# Fitting a minibinder to a ChsH2 OB-fold protein

A tryptophan, the last of three in a row along one strand, lay at the heart of this site on a ChsH2 C-terminal OB-fold domain-containing protein from Actinomycetes. All structures and binding outcomes here were computed, not measured.

Target sequence: MTVRINPVARDEESAAFFDGAAVGEFRLLRRRSTGEYLDPRTVPDPDDDLEWTAAAGTGTVVSWSVVHKRARDGGEPERVVVGIVELAEGPWWWCRLDADPDADLWQLPVRAVFVPSGPEPDHEKVPVFAPAEEADHAR

Starting 82-residue binder: GEEIEVEVEFKYKGKPYSATIKVKDEDIDDEELNLILVYLQQYFVEKPKPSDEEIKEKYEELKKFFERNPKLKKFFKMILNI

In silico complex, binder last:
Amino acid sequence: MTVRINPVARDEESAAFFDGAAVGEFRLLRRRSTGEYLDPRTVPDPDDDLEWTAAAGTGTVVSWSVVHKRARDGGEPERVVVGIVELAEGPWWWCRLDADPDADLWQLPVRAVFVPSGPEPDHEKVPVFAPAEEADHAR
Amino acid sequence: GEEIEVEVEFKYKGKPYSATIKVKDEDIDDEELNLILVYLQQYFVEKPKPSDEEIKEKYEELKKFFERNPKLKKFFKMILNI
């Protein structure tokens, strides 16, 4: 595991998502009335009939880009892969990809890997999607 | 401030797509900009070759969307962690 991420601490609205991440479970909001899983662009209405639901944590890469983060103190830019994964449940999900920034990732099968964001007890694990075969060995 | 240019390049169906987005330096910090750029990736997949005006309009729409939904913005900043 070589992905470098910054410390994350939960808030009230994300608590259930990170409870799942702590035990290796990728969770999605699902509308009970329709069975629809929500995507990142959907703002939940407080009156919505929504539930946090265990999901597969798997999908395929639809699109990706390489972000060139400025390195501190003028070093070489860090190359960070981000993209869109089509989840097995249907939604397109925005995420970090633990993948080769020079490779063609089109339709690459991926799985969520829950990366600790820091050493402290209140630092959450963050789902980063990695090639499904490599993710099995990264545990 | 001045306008700065941010080049966005992404891949879809094995093909590269790119755009240059002009944003005002005072409007956004780097983390918020990166979040909006990832969201714009999906917009470009849906509408290839948007005009400069369309890109600017969508960028401002997204900025307002995240300003109106600060908890959602915080969540995806945590997830993308750029």

That tryptophan, target Trp94, met Val38, Tyr39 and Gln42 from the binder's first helix and Phe76 and Leu80 from its third. On one side, the binder's first strand paired with the target backbone at Trp64. On the other, binder Phe75, Met78 and Ile79 covered a hydrophobic patch around target Phe17.

Each round made several replacements in the incumbent, the best design so far. Residues below belong to the binder unless assigned to the target.

## Round 1

Together, p.Glu9Leu, p.Asp30Glu, p.Phe75His and p.Asn81Gln were predicted to impair binding, so the starting design stayed. Phe75 had lain against target Ser14, Phe17 and Trp93, whereas the more polar histidine met target Val43. The longer Gln81 reached target Phe18, Val126 and Pro127 but lost the hydrogen bonds to target Asn6 and Arg96. Either shift could have loosened the binder's C-terminal end.

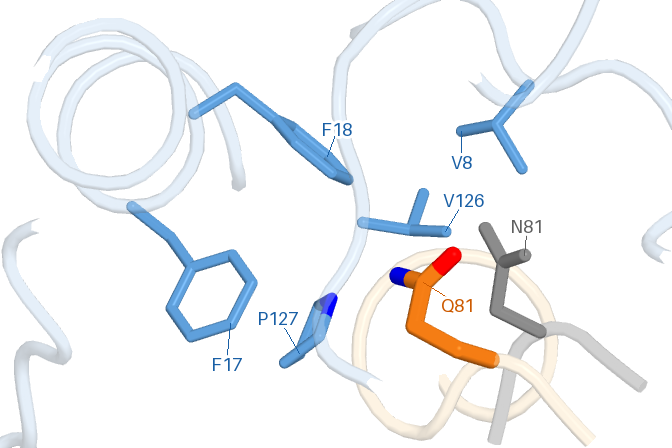
Binder p.Asn81Gln near target Phe18, Val126 and Pro127 (blue), with the old side chain gray, the new one orange and the old binder laid onto the new pose. These views use one predicted model apiece and draw its polar contacts as dashes; the text follows the consensus of the predictions, so the two can differ.

## Round 2

Predicted affinity was essentially unchanged by p.Lys11Tyr, p.Tyr39Leu and p.Gln42Tyr, which were not kept. Tyr11 preserved the strand pairing, a backbone interaction, and Leu39 still touched target Arg41 and Trp94. Tyr42 traded a hydrogen bond to target Trp94 for one to target Arg41, perhaps an even exchange.

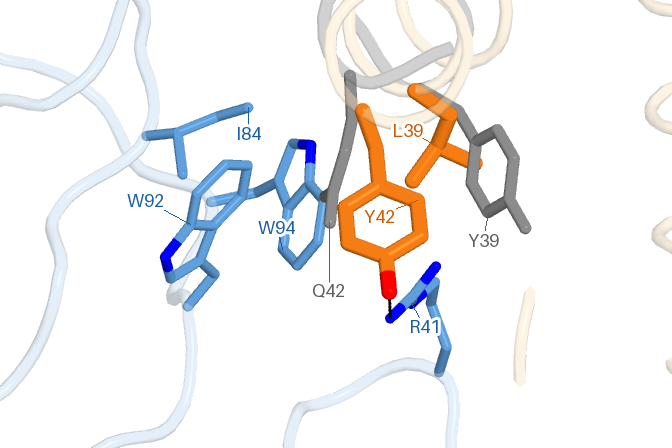
Binder p.Gln42Tyr and p.Tyr39Leu with target Arg41, Ile84, Trp92 and Trp94.

## Round 3

The set p.Phe10Asn, p.Gln42Met, p.Glu46Asn and p.Leu72Asp was expected to reduce affinity and was dropped. Asn10 lost the packing against target Ser65, and neighbouring Lys11 lost its backbone bonds, suggesting a loosened strand. Met42 could not reproduce the hydrogen bond to target Trp94, nor neutral Asn46 the salt bridge to target Arg41.

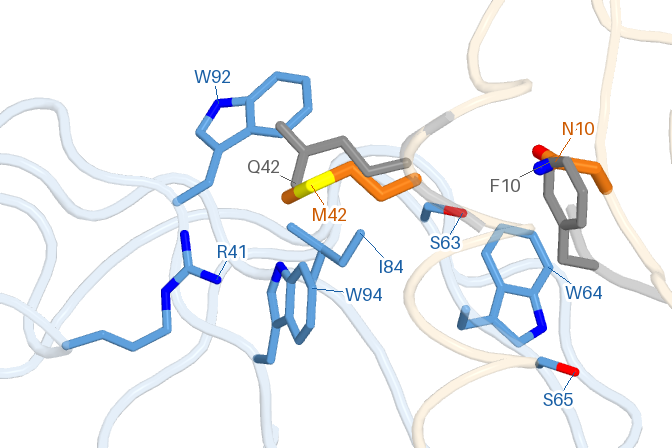
Binder p.Gln42Met and p.Phe10Asn with target Ser63, Ser65, Ile84 and Trp94.

## Round 4

With p.Phe10Tyr, p.Lys11Tyr, p.Gln41His and p.Phe76His, predicted binding stayed about level and the incumbent remained. His41 kept the hydrogen bond to target Ser63, while Tyr10 only grazed that strand. His76 left target Trp94 but bonded to the backbone of target Pro40, which may have compensated.

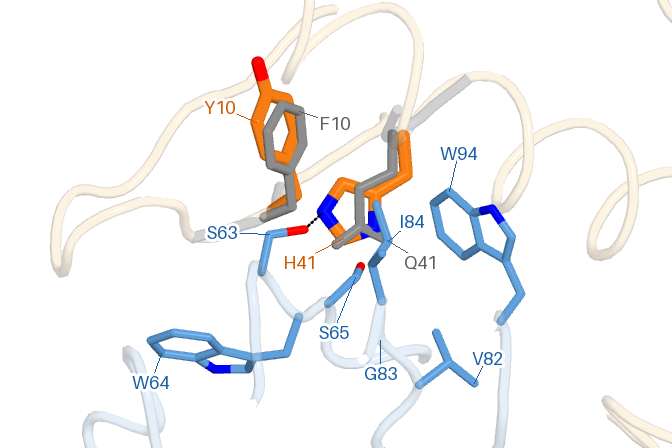
Binder p.Gln41His and p.Phe10Tyr beside target Ser63, Trp64 and Ser65.

## Round 5

Combining p.Gly14Glu, p.Gln41Arg, p.Lys74Gln and p.Phe75Ser was predicted to impair binding severely, and none was retained. The binder could not be placed reliably, leaving no new contacts to interpret. Gly14 and Lys74 had been peripheral, so the likelier causes were losing the Phe75 ring or putting a long, charged side chain where Gln41 had bonded to target Ser63.

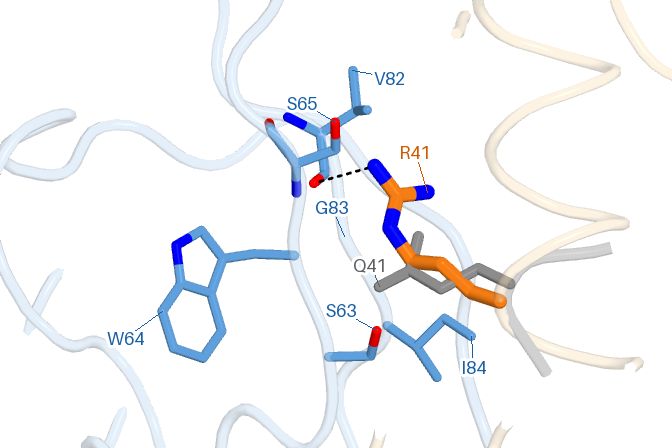
Binder p.Gln41Arg with target Ser63, Trp64, Ser65 and Ile84.

## Round 6

The replacements p.Val38Ile, p.Ile79Met and p.Leu80Phe were expected to reduce affinity and went no further. Locally little looked amiss: Ile38 and Phe80 kept their partners, and Met79 added target Phe18 and Trp93. However, Tyr39 lost its packing against target Trp94 and Gln42 its hydrogen bond there, so the extra bulk may have displaced the first helix.

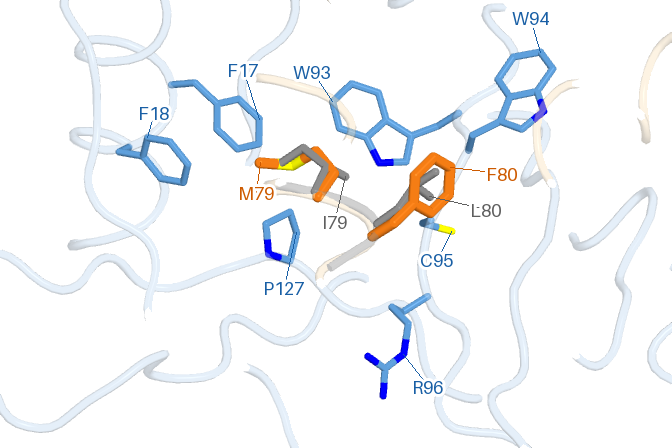
Binder p.Ile79Met and p.Leu80Phe among target Phe17, Phe18, Trp93, Trp94 and Cys95.

## Round 7

For p.Tyr39Trp, p.Lys71Met, p.Phe75Val and p.Asn81His, the prediction was greatly impaired binding, leaving the incumbent in place. No trustworthy pose emerged. The set removed the charge that had paired with target Glu13, the ring against target Phe17 and the amide bonded to target Asn6, and their separate costs could not be resolved.

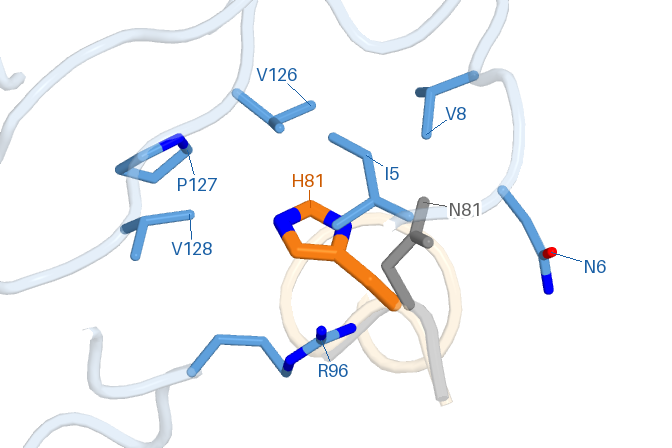
Binder p.Asn81His with target Ile5, Asn6 and Arg96.

## Round 8

Introducing p.Lys11Arg, p.Asn69Ser and p.Lys71Val was predicted to impair binding, so the set was discarded. Arg11 behaved like the lysine. The cost more plausibly came from Val71, which touched target Glu13 without a salt bridge, or from the shorter Ser69, now scarcely reaching target Val43. Gln42 also lost its bond to target Trp94.

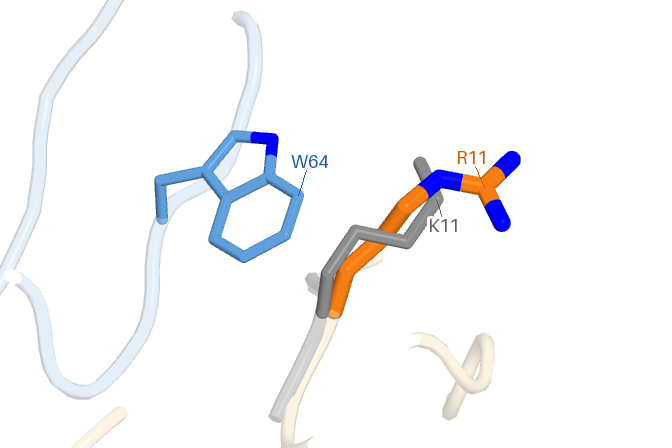
Binder p.Lys11Arg beside target Trp64.

## Round 9

A variant carrying p.Tyr39Ala, p.Gln41Arg, p.Glu46Gly and p.Ile79Phe was expected to have reduced affinity and was set aside. Ala39 and Gly46 both let go of target Arg41, while the binder's new Arg41 moved from target Ser63 to target Ser65. Phe79 spread further over the target's aromatic patch, apparently without repaying those losses.

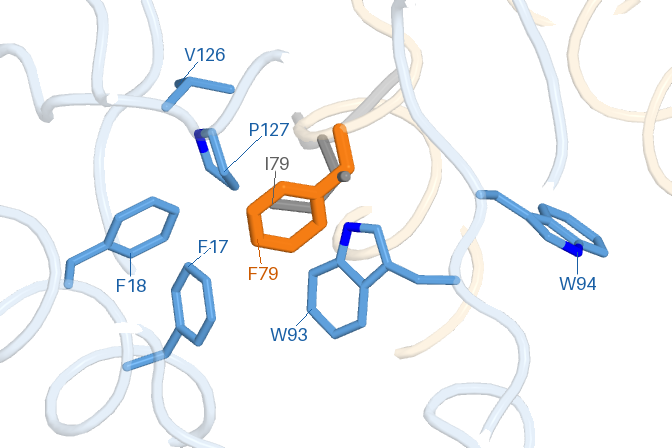
Binder p.Ile79Phe among target Phe17, Phe18, Trp93 and Pro127.

## Round 10

Together, p.Lys11Tyr, p.Phe76Leu and p.Ile82Leu were predicted to improve binding greatly, and this design became the incumbent. Tyr11 kept the pairing with target Trp64, Leu76 held target Pro40 but released target Trp94, and Leu82 reached target Val80 as well as target Val82. Elsewhere, Gln42 switched its hydrogen bond to target Arg41, Val45 gained target Val62, and Phe75 exchanged target Trp93 for target Trp52.

The interface seemed to have resettled as a whole. No replacement could be credited alone, and Tyr11 had already appeared in two neutral sets.

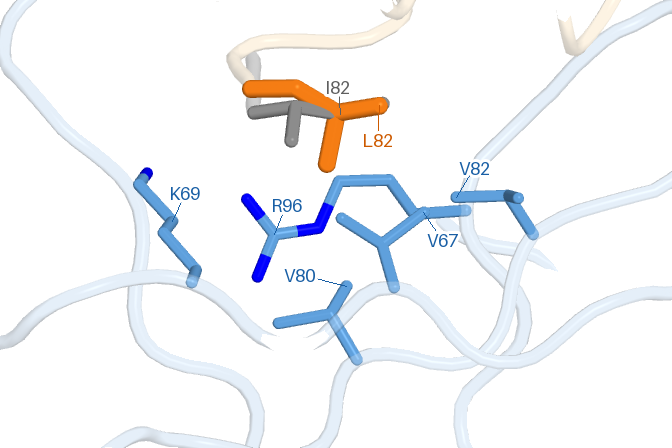
Binder p.Ile82Leu with target Val67, Val80 and Val82.

## Round 11

On the new incumbent, p.Tyr11Asp, p.Tyr39Ser, p.Val45Ile and p.Leu76Gln were expected to reduce affinity and were not adopted. Asp11 maintained the strand pairing. Ser39 and Gln76 both hydrogen-bonded to target Arg41, but position 39 lost target Trp94 and position 45 lost target Val62. The new polar bonds were probably a poor substitute for hydrophobic burial.

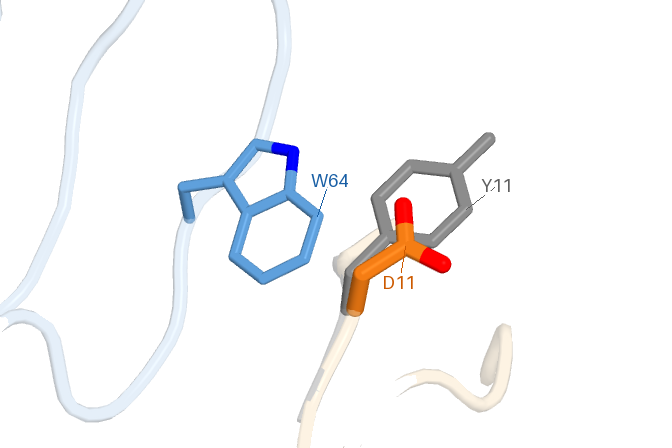
Binder p.Tyr11Asp beside target Trp64.

## Round 12

The set p.Lys74Asn, p.Phe75Met, p.Leu76Gln and p.Ile79Gln was predicted to impair binding sharply, and the incumbent stood. Asn74 lost the salt bridge that Lys74 had by now formed with target Asp11. Met75 left the aromatic patch for target Glu13, and Gln79 gave up target Phe18 and Pro127. The third helix had probably become too polar for this greasy surface.

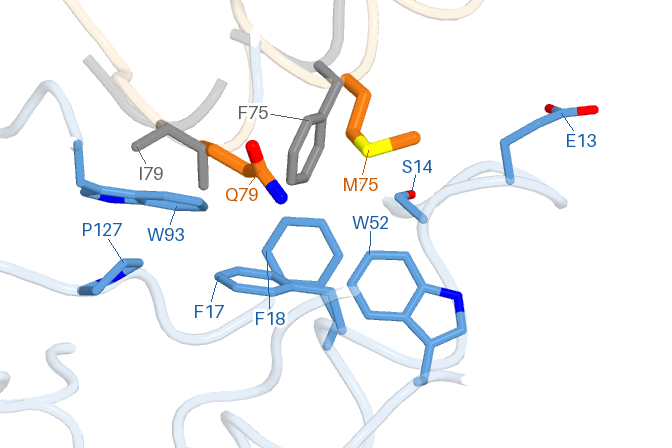
Binder p.Ile79Gln and p.Phe75Met with target Glu13, Phe17, Phe18, Trp52 and Trp93.

## Round 13

With p.Phe10Thr, p.Val45Phe and p.Leu72Tyr, expected affinity fell steeply, so all were dropped. Thr10 lost hold of target Ser63 and Ser65. Phe45 made only glancing contact where valine had fitted against target Val62 and Trp92, suggesting too little room for a ring. Tyr72 added target Pro40, but Gln41 lost its bond to target Ser63.

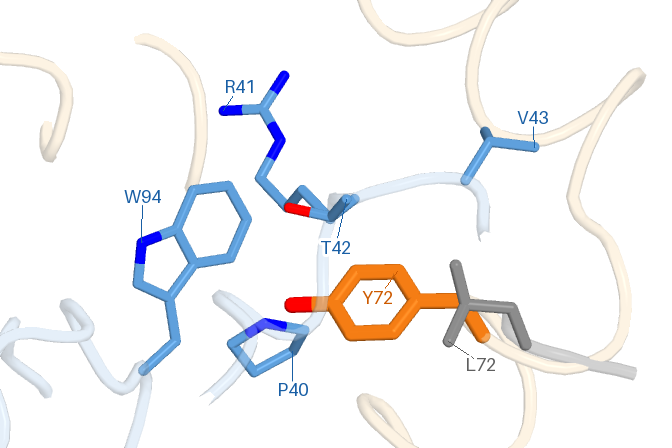
Binder p.Leu72Tyr near target Pro40, Arg41 and Val43.

## Round 14

Combining p.Tyr39Trp, p.Leu72Met, p.Phe75Pro and p.Leu80Phe was expected to reduce affinity drastically, and nothing was carried forward. The complex was too uncertain to read contacts from. Proline at 75 was a reasonable suspect, since it removed the ring and tends to disrupt helices, although Trp39 had also featured in the unplaceable design of round 7.

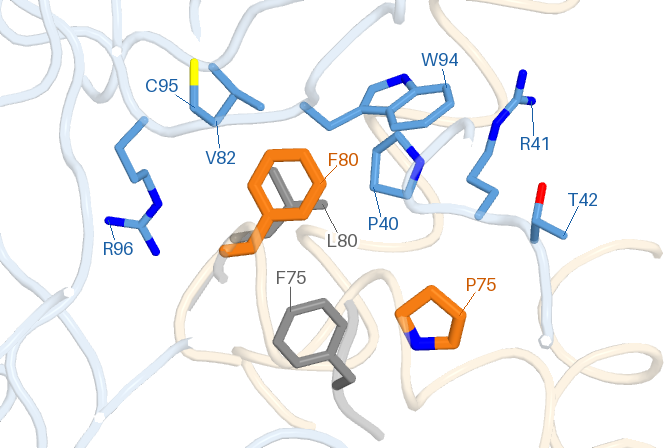
Binder p.Leu80Phe and p.Phe75Pro with target Pro40, Trp94 and Cys95.

## Round 15

The replacements p.Tyr11Leu, p.Gln42Tyr, p.Val45Ile and p.Leu76Met were predicted to impair binding heavily and were rejected. Leu11 touched target Trp64 without the backbone pairing, and Tyr12 and Lys13 both left target Trp106. Tyr42 lost the bond to target Arg41, Ile45 shifted to target Ser63, and Met76 left target Pro40. Tyr42 had been tolerated in round 2, so the strand's apparent peeling may have reflected the combination.

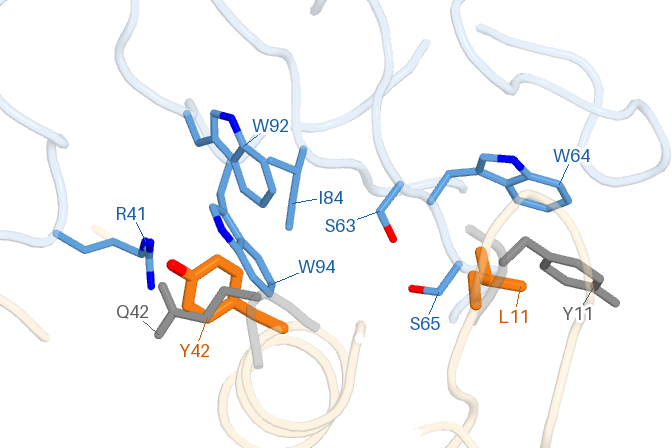
Binder p.Gln42Tyr and p.Tyr11Leu with target Arg41, Trp64, Trp92 and Trp94.

## Round 16

For p.Tyr12Arg, p.Tyr39Phe and p.Leu82Arg, much lower affinity was expected, and the incumbent held. Arg12 merely brushed target Val62 and Trp106, a nonpolar surface that presumably suited tyrosine better. Phe39 lost target Arg41 and hardly met target Trp94. Arg82 found a salt bridge with target Glu78 but abandoned target Val80 and Val82.

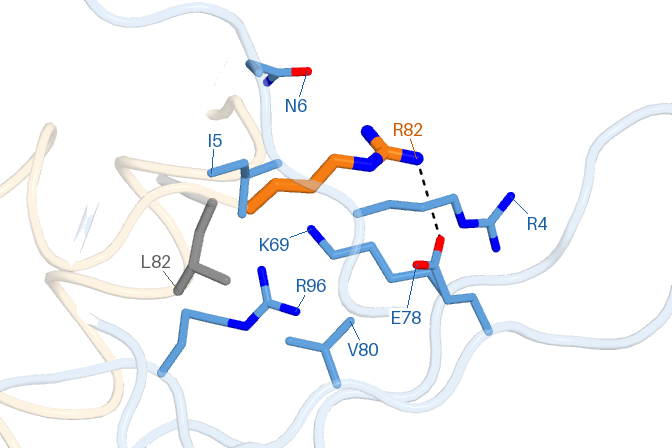
Binder p.Leu82Arg with target Asn6, Glu78, Val80 and Arg96.

## Round 17

The set p.Val38Met, p.Phe44Leu, p.Leu76Tyr and p.Leu82Ile was expected to enhance affinity and gave a new incumbent. The long, flexible Met38 kept target Val82 and Trp94 while extending to target Gly83 and Ile84. Tyr76 held target Pro40 and added target Trp93 and Trp94. The restored Ile82 lay against target Val67 and Val82, its backbone bonded to target Lys69, whereas position 44 still made no lasting contact.

Gln42 also returned its hydrogen bond to target Trp94. Fuller packing around that tryptophan was a plausible explanation, though no replacement was tested alone.

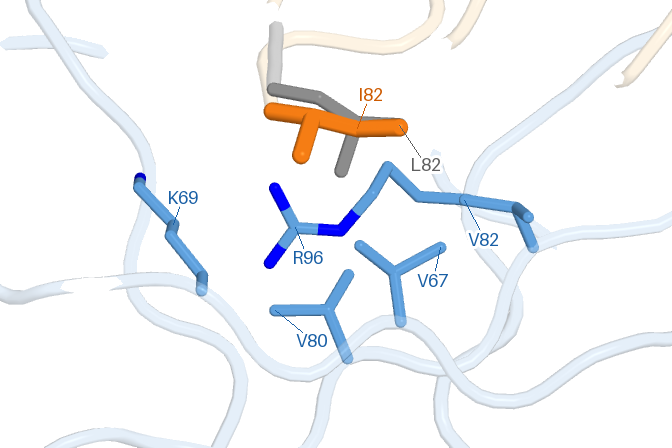
Binder p.Leu82Ile with target Val67, Lys69 and Val82.

## Round 18

Introducing p.Met38Trp, p.Gln41Ile and p.Asn81Lys was predicted to impair binding greatly, and they were not kept. Despite its size, Trp38 retained only target Val82. Ile41 could not hydrogen-bond to target Ser63 and Ser65, and Lys81 lost the bonds to target Asn6 and Arg96. Both shape and polar anchoring appeared to suffer.

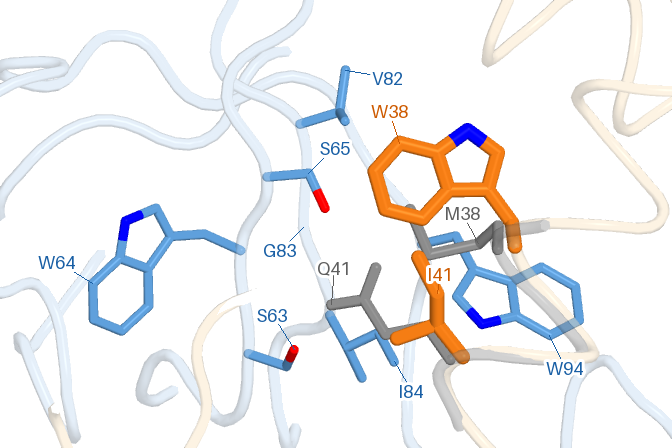
Binder p.Met38Trp and p.Gln41Ile with target Ser63, Ser65, Val82, Ile84 and Trp94.

## What the target wanted

The best design came from round 17 and was predicted to bind far better than the start, with a confidently modelled interface. It carried p.Lys11Tyr, p.Val38Met, p.Phe44Leu and p.Phe76Tyr.

Final sequence: GEEIEVEVEFYYKGKPYSATIKVKDEDIDDEELNLILMYLQQYLVEKPKPSDEEIKEKYEELKKFFERNPKLKKFYKMILNI

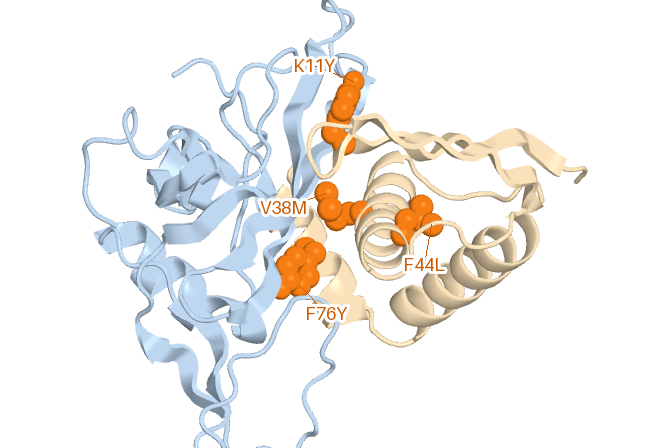
The whole final complex, with the target pale blue, the binder pale orange and side chains that differ from the start as orange spheres.

The predictions favored a close hydrophobic collar around target Trp94: flexible Met38, aromatic Tyr39 and Tyr76, and aliphatic Leu80, with compact Val45 on target Trp92. They also favored Phe75 and a nonpolar residue at 79 over target Phe17 and Trp93, and isoleucine or leucine at 82. On the strand, position 11 could pair with target Trp64 using varied side chains, while its neighbours 10 and 12 fared best as aromatics.

The favored polar groups had specific partners: Gln41 with target Ser63 and Ser65, Gln42 with target Trp94 or Arg41, and Asn81 with target Asn6. Around them, Glu46, Lys71 and Lys74 complemented target Arg41, Glu13 and Asp11, respectively.

The predictions disfavored every set that replaced Phe75 or Asn81, removed one of those salt bridges, enlarged Val45, or put tryptophan at 38 or 39. Because replacements always came in groups, these preferences remained inferences about individual positions. Across the run, a new contact seldom improved predicted binding when the strand pairing or the hydrophobic cover was surrendered to make it.